User: How does a small protein grip a surface where greasy side chains, charges and exposed backbone lie side by side? That is the problem posed by the strands and loops of this site on an FHA domain-containing protein from Agromyces.

The target: MVFGSGLVGRNPVAQPGEHFDHLVQIADRTLSVSKTHLEFGEHDGILWVADRFSGNGTIVRRPDDGALRCEPGRRYLVPRGSRVELASQFFEVG

The starting 72-residue minibinder: SEELFRELERRARERAKEIFAGDAEEIERAEPIRQRLPLGPDGVLYVFPFPYLDAEDGEPKQVISVYLIKRQ

Predicted starting complex, target first:
């Protein structure tokens, strides 16, 4: 079975008709991270993220490009060395 | 493999301590809820959230490292 994508948020929920292989909760006592904040997947061995119309947005910091505020729904590759910021939280790609 | 999982955890912990050097002792003691998420035709996304208590303001924080690794 091939696993294609997932959601990240405080309490992520797929919309009717959507399928996601992973629902990943992150703790956020500040409530700045949206319930369903971003989606993620893989393309040619590289992680990508897409903002799911989050309240505070998603910022992608790639090693060579500096910071980019994501357009909602658009996929951004996040290779090794990237940081993905979800409001007050972030993750780094190693 | 379990060896890879442990090595990636070690790297993630060292990275977290580098990011928040003032909290290094708490991060060293942290037990991350490690995740292994199959992703793509031959990949696994390894996730390491290191929860800790910020020494400066006392608020719970976390440092999250992820690694997308191709299965052999």
């Amino acid at each position: 079975m091939v696993f294609g994508s997932g959601l990240v948020g405080r309490n992520p929920v797929a919309q009717p008709g959507e399928h996601f292989d992973h629902l990943v909760q992150i703790a956020d006592r500040t409530l700045s991270v949206s319930k369903t904040h971003l989606e993620f997947g893989e393309h040619d061995g590289i992680l990508w993220v897409a903002d799911r119309f989050s309240g505070n947005g998603t910022i992608v910091r790639r090693p060579d490009d500096g910071a980019l505020r994501c357009e909602p729904g658009r996929r951004y590759l996040v290779p090794r060395g990237s940081r993905v910021e979800l409001a007050s939280q972030f993750f780094e790609v190693g | 493999s379990e060896e890879l999982f442990r090595e990636l955890e070690r790297r993630a912990r060292e990275r977290a301590k580098e990011i928040f050097a003032g909290d290094a002792e708490e991060i060293e003691r942290a037990e991350p809820i490690r995740q292994r998420l199959p992703l793509g035709p031959d990949g696994v996304l390894y996730v390491f959230p290191f929860p800790y208590l910020d020494a400066e303001d006392g608020e719970p924080k976390q440092v999250i490292s992820v690694y997308l690794i191709k299965r052999q």

Expert: It has to cover the greasy parts while finding partners for any polar groups it buries. All structures and binding effects here are computed, not measured. Each mutant is compared with the template, meaning the best design so far.

User: Does changing the binder's Asp54 to Ser make it bind more tightly?

Expert: No, predicted binding is essentially unchanged. This position in the second strand has no steady contact with the target as either residue, so its charge seems to matter little. Asp54 stays.

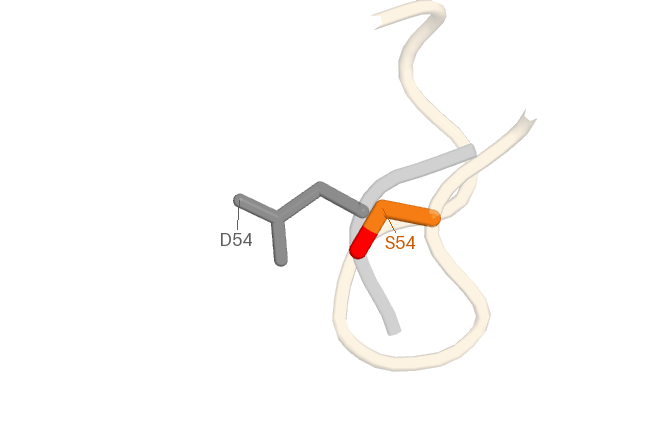
Asp54 to Ser, with the old side chain gray and the new one orange; target residues, blue in these close-ups, are too distant to appear. Each close-up shows one of several predicted models, with close polar atoms joined by dashes; the discussion ignores those that don't recur across predictions.

User: Tell me plainly whether Gln62 to Tyr helps or harms.

Expert: It harms predicted binding. From the binder's third strand, Gln62 hydrogen-bonds to the target's Gln89 and the backbone of Ala27. Tyr only grazes those residues and Phe90, probably because its ring cannot reproduce the flexible amide's bonds. A new contact between binder Glu59 and target Thr30 does not compensate.

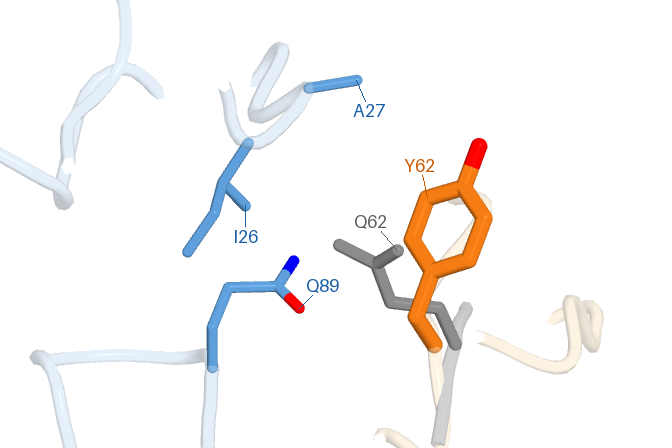
Gln62 to Tyr, with target Ile26, Ala27 and Gln89.

User: Ile69 to Glu: keep or toss?

Expert: Keep; predicted binding improves, and this mutant becomes the template. Neither residue at this third-strand position touches the target steadily, so the contacts do not explain the gain.

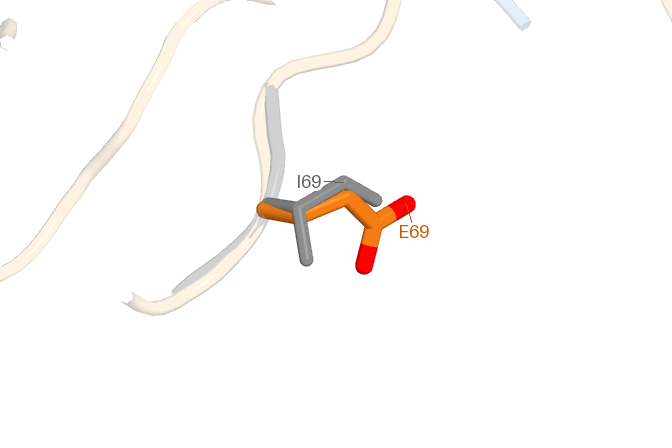
Ile69 to Glu, with no target residue near enough to draw.

User: Is binding tighter with Leu39 to Lys, Gly40 to Tyr and Gln62 to Leu together?

Expert: No, it is predicted to be far weaker, with no reliable placement on the target. In the template, Leu39 in the first strand rests on the target's Phe40, Gly41 and Glu42, while the binder's loop residue Gly40 makes a backbone hydrogen bond with target Phe3. The mutant adds charge and bulk there and also removes the Gln62 amide. Any of these could be responsible.

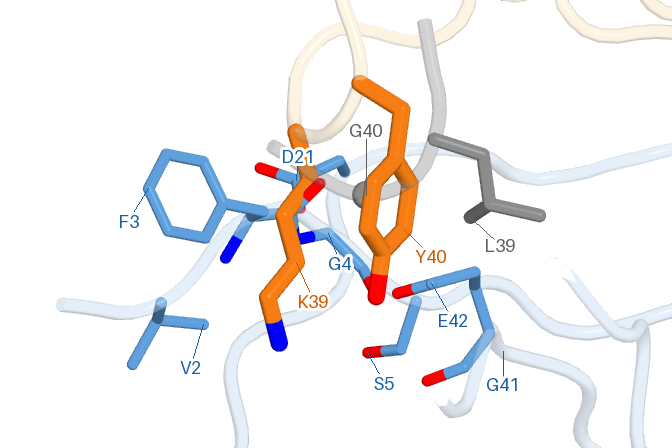
Leu39 to Lys and Gly40 to Tyr, laid onto the template's pose, with target Phe3, Gly4, Ser5, Asp21, Gly41 and Glu42.

User: Do Gly40 to Leu, Pro60 to Ala and Ile64 to Thr help or harm?

Expert: They harm predicted binding badly, leaving the pose uncertain. In the template's third strand, Pro60 lies against the target's Arg29, and Ile64 covers Ile26 and Phe91 while pairing its backbone with Glu92. Ala and Thr offer less nonpolar surface, and Leu restricts the loop more than Gly does, but their effects cannot be separated.

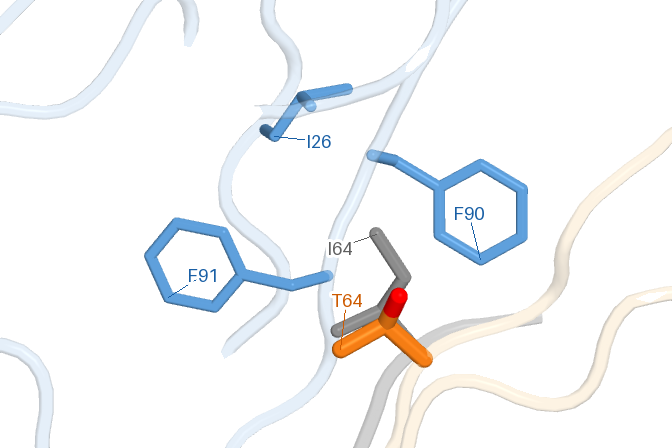
Ile64 to Thr, laid onto the template's pose, with target Ile26, Phe90 and Phe91.

User: Is Gly43 to His worth keeping?

Expert: No; predicted binding worsens. Gly43, in the binder's second strand, has no steady contact, whereas His touches the target's Glu42 and Gly45 and hydrogen-bonds to Glu42. Elsewhere, though, binder Ile19 leaves target Phe90 and Gln62 loses its bond to Ala27. Those losses may outweigh the local gain.

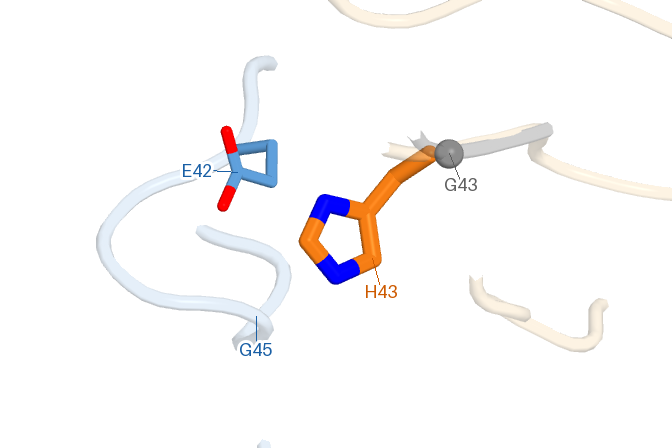
Gly43 to His, with target Glu42 and Gly45.

User: Does Leu37 to Ala tighten binding?

Expert: No, the prediction is weaker binding. Leu37 reaches from the first strand to the target's His22 ring, which Ala hardly touches. Binder Leu45 also loses contact with target Leu47, suggesting that the longer side chain supports neighboring packing.

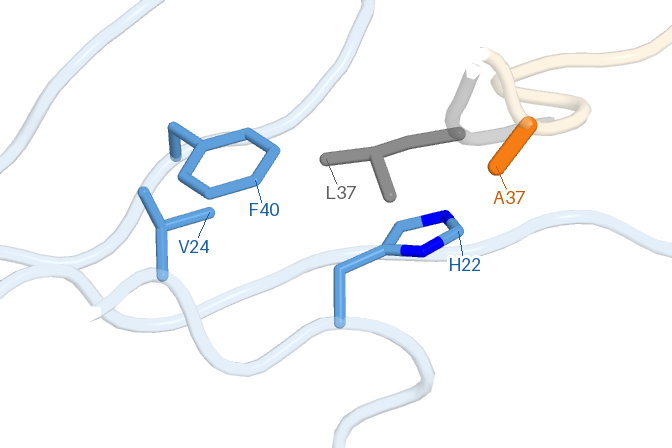
Leu37 to Ala, with target His22, Val24 and Phe40.

User: Help or harm: Leu68 to Ile?

Expert: Harm, and the predicted loss is large. Leu68, in the third strand, nestles against the target's Glu42, Gly45, Ile46 and Leu47. Ile retains only Glu42, and binder Ile19 again leaves Phe90. Ile is just as large and greasy but branches closer to the backbone, so this spot appears to select for shape.

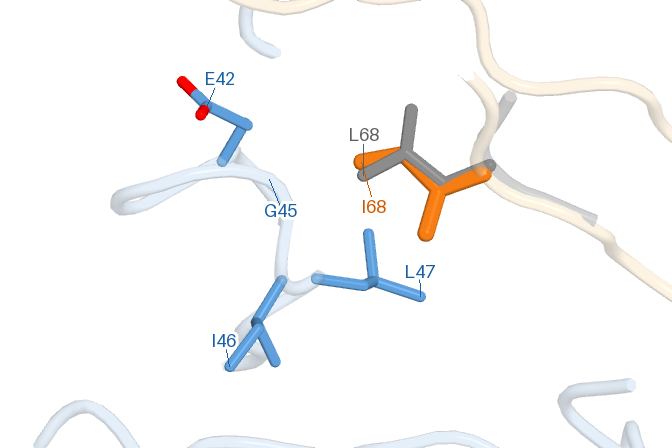
Leu68 to Ile, with target Glu42, Gly45, Ile46 and Leu47.

User: Keep or toss Leu39 to Tyr?

Expert: Toss; predicted binding falls sharply, and no convincing complex emerges. Leu fits against the target's stretch from Phe40 to Glu42, where a long, rigid ring with a polar tip may be a poor match.

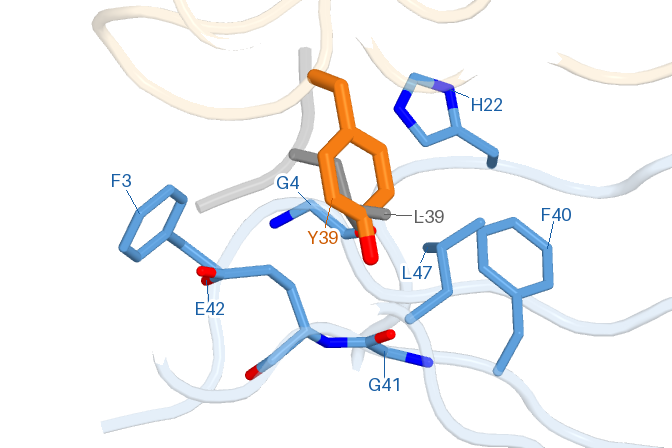
Leu39 to Tyr, with target Phe3, His22, Phe40, Gly41, Glu42 and Leu47.

User: Does a mutant with Leu37 to Trp, Leu45 to Val and Gln62 to Ala bind more tightly?

Expert: No, it is expected to bind far more weakly, and its position is unresolved. The template's Leu45, in the second strand, sits on target Phe40 and Leu47. Val shortens that reach, Trp adds bulk by the target's His22, and Ala cannot make Gln62's hydrogen bonds. The blame cannot be divided.

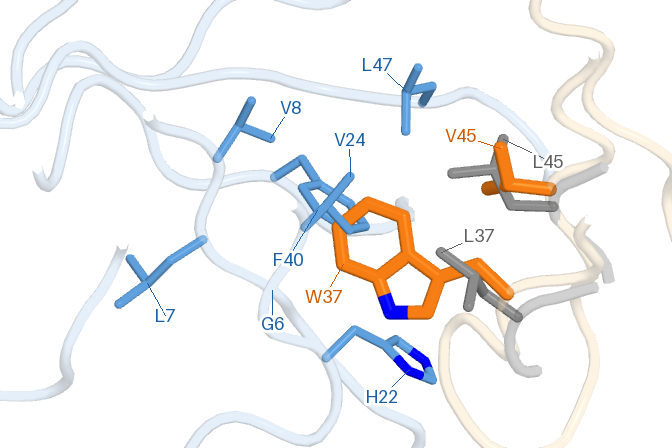
Leu37 to Trp and Leu45 to Val, laid onto the template's pose, with target Leu7, His22, Val24, Phe40 and Leu47.

User: Do Pro38 to His, Leu39 to Arg and Gln62 to Val help or harm?

Expert: They do great harm in the prediction, with no dependable pose. The template's Pro38, in the first strand, hydrogen-bonds through its backbone to the target's His22. Losing its rigidity might matter, but so might putting a charge at position 39 or removing the amide at 62.

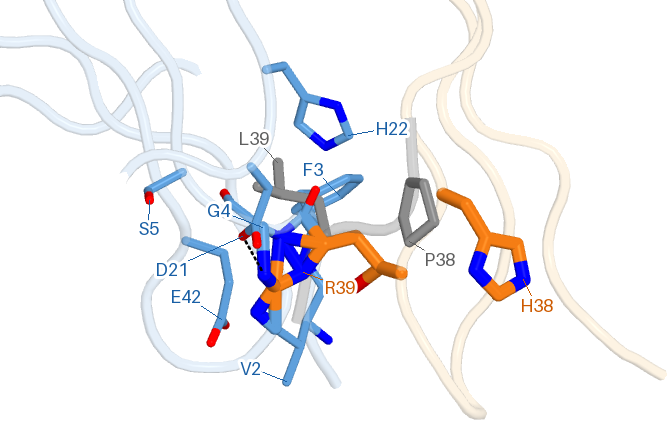
Leu39 to Arg and Pro38 to His, with target Phe3, Ser5, Asp21, His22 and Glu42.

User: Pro41 to Lys, Gly43 to His and Asp54 to Ser: keep or toss?

Expert: Either, since predicted binding is about the same; the template stands. The binder's loop residue Pro41 brushes target Glu42, while Lys41 and Ser54 make no steady contact. His43 again touches Glu42 and Gly45, binder Gln62 gains packing on Gln89, and Leu39 loses target Gly41. This time Gln62 keeps its bond to Ala27, so the cost of His43 seems to depend on its company.

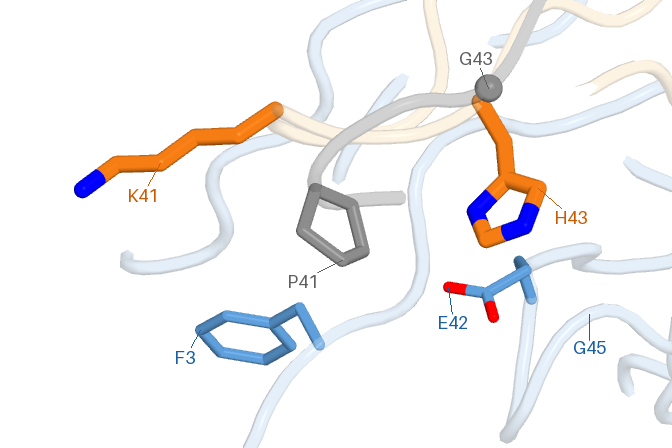
Gly43 to His and Pro41 to Lys, with target Phe3, Glu42 and Gly45.

User: Is binding tighter with Leu39 to Met, Pro41 to Ser and Val66 to Ile?

Expert: No, it is predicted to weaken. Met39 keeps the target's Phe40 and Gly41 but trades Glu42 for Gly4, and Ser41 has no steady partner. In the third strand, Ile66 preserves Val's packing on target Phe91 and Val93 and its backbone bonds to Glu92 and Gly94. It also reaches target Leu47, which binder Leu45 loses. One contact may be displacing another, though no single replacement can be blamed.

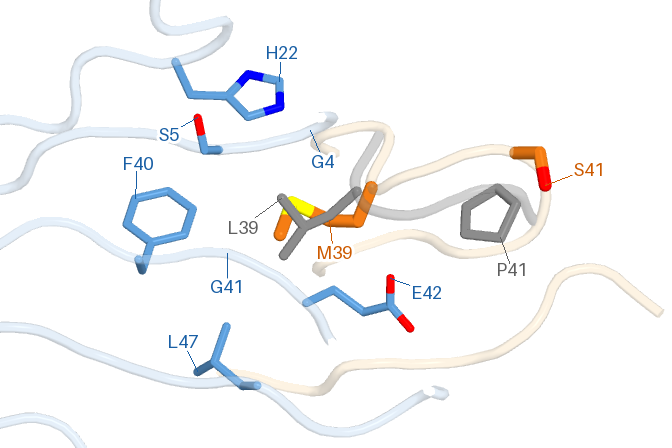
Leu39 to Met and Pro41 to Ser, with target Gly4, Phe40, Gly41, Glu42 and Leu47.

User: Does Arg15 to Val help or harm?

Expert: It harms predicted binding. Arg15 extends from the binder's helix to form a salt bridge with the target's Glu92, while Val makes no steady contact. The bridge is apparently worth more than any repulsion from the target's nearby Arg83.

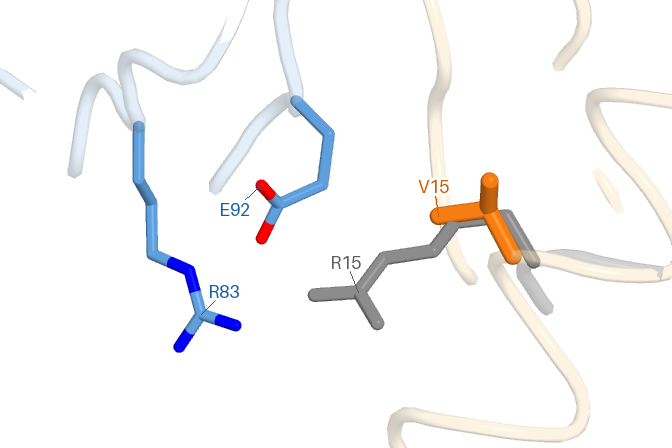
Arg15 to Val, with target Arg83 and Glu92.

User: Keep or toss Ser65 to Ile?

Expert: Keep; predicted binding improves, making this the template. Both residues only skim the target's Glu92, so the contacts offer no explanation. Ile favors strand geometry and might steady the third strand between Ile64 and Val66.

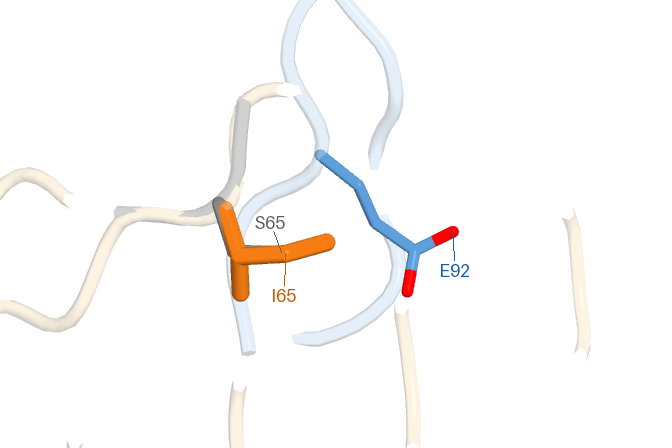
Ser65 to Ile, with target Glu92.

User: Does Pro41 to Asn bind more tightly?

Expert: No, the prediction barely moves, so Pro41 stays. It brushes the target's Phe3 and Glu42, and Asn brushes Val2 and Glu42. Such glancing loop contacts seem to contribute little.

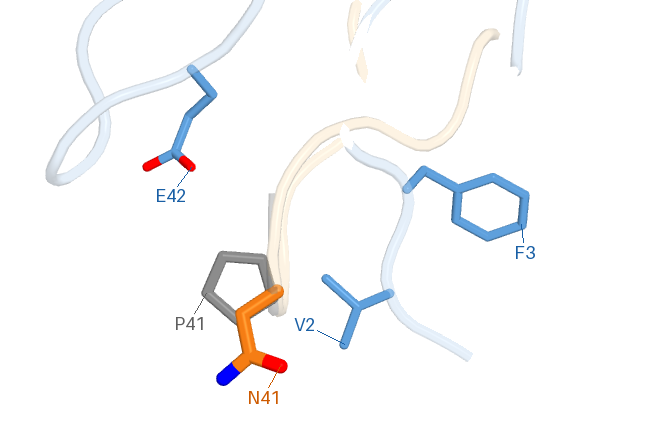
Pro41 to Asn, with target Val2, Phe3 and Glu42.

User: Do Phe5 to Met, Arg6 to Glu and Gly40 to Glu help or harm?

Expert: They help predicted binding, and all three enter the template. Helix positions 5 and 6 have no steady target contact before or after. Gly40 by now only grazes the target's Phe3 and Glu42, and Glu grazes Ser5, Asp21 and Glu42.

Nearby, binder Gly43 gains a backbone hydrogen bond to target Glu42, although binder Asp42 comes close to that same negative charge and Leu39 loses target Gly41. Binder Phe20 takes over from Ile19 on target Phe90. The new bond may contribute, but no one replacement can take the credit.

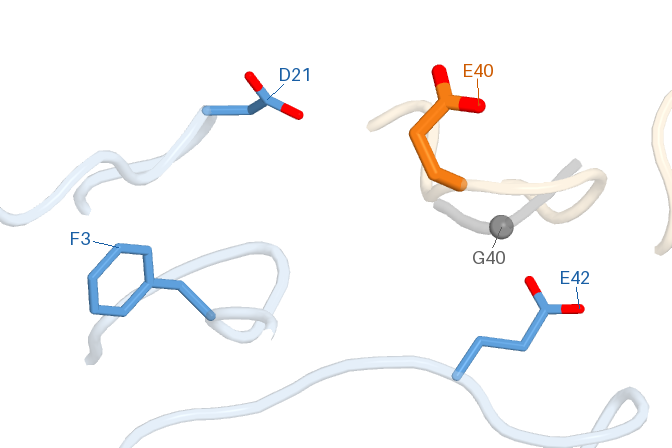
Gly40 to Glu, with target Phe3, Asp21 and Glu42.

User: Gln62 to Asn, Ile65 to Ser and Tyr67 to Trp: keep or toss?

Expert: Toss; predicted binding is much worse. The shorter Asn loses Gln's hydrogen bonds and just skims the target's Gln89 and Phe90. Ser65 gains a hydrogen bond to Glu92 but undoes an earlier improvement, and Trp67, also in the third strand, rests on target Gly94 as Tyr does.

Binder Ile19 gains contact with Arg83 and Glu92, and the like-charge pairs at Arg15 and Asp42 separate, but Gly43 loses its bond. Asn's short reach is a plausible cause, though it is not tested alone.

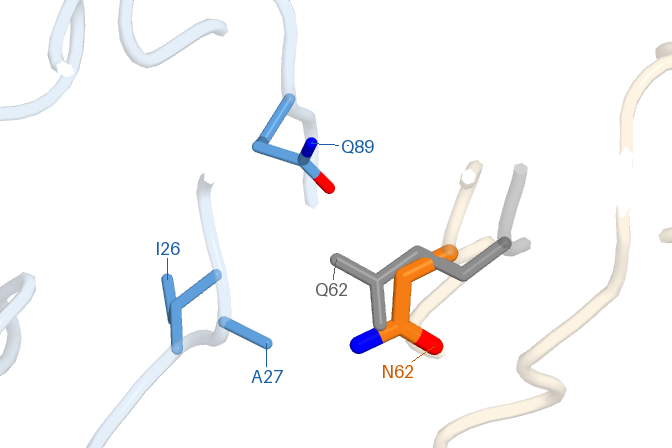
Gln62 to Asn, with target Ile26, Ala27 and Gln89.

User: Does Leu39 to Gln tighten binding?

Expert: No, predicted binding is far weaker. Gln gives up Leu's packing on the target's Glu42 for a hydrogen bond to Ser5. Binder Gly43 and Gln62 lose their bonds to Glu42 and Ala27, and Ile19 replaces Phe20 on Phe90. Leu's compact, nonpolar shape may help seat the whole binder.

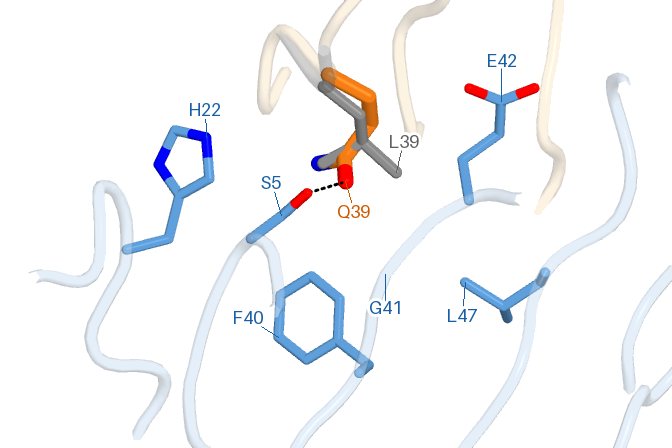
Leu39 to Gln, with target Ser5, His22, Phe40, Gly41, Glu42 and Leu47.

User: Which design is best overall?

Expert: The template carrying Phe5 to Met, Arg6 to Glu, Gly40 to Glu, Ser65 to Ile and Ile69 to Glu. Its predicted binding is far better than the starting design's, and its interface is modelled with confidence.

Its sequence: SEELMEELERRARERAKEIFAGDAEEIERAEPIRQRLPLEPDGVLYVFPFPYLDAEDGEPKQVIIVYLEKRQ

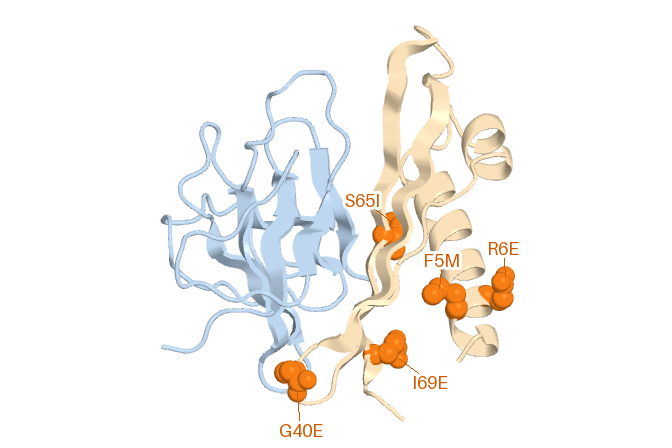
The final complex, with the target pale blue, the binder pale orange and the side chains that differ from the start as orange spheres.

User: So what does this target want from a binder?

Expert: The predictions favor a strand that pairs its backbone with the target's Glu92 and Gly94, with binder Ile64 and Val66 covering the greasy surface around Phe91. They favor leucines at binder positions 37, 39 and 68, where changing size, shape or polarity is costly. Leu45 and Phe20 add nonpolar cover, though neither is tested alone. The favored polar partners have long side chains: Gln62 for the target's Ala27 and Gln89, and Arg15 for Glu92.

The gains come from positions with little or no direct contact, including Ile at 65 and Glu at 69, while positions 41 and 54 look tolerant. The predictions argue against aromatic or polar residues at 39, Ile at 68, shortening Leu37, and giving up Gln62 or Arg15. They also warn against buying a new hydrogen bond at the expense of established contacts.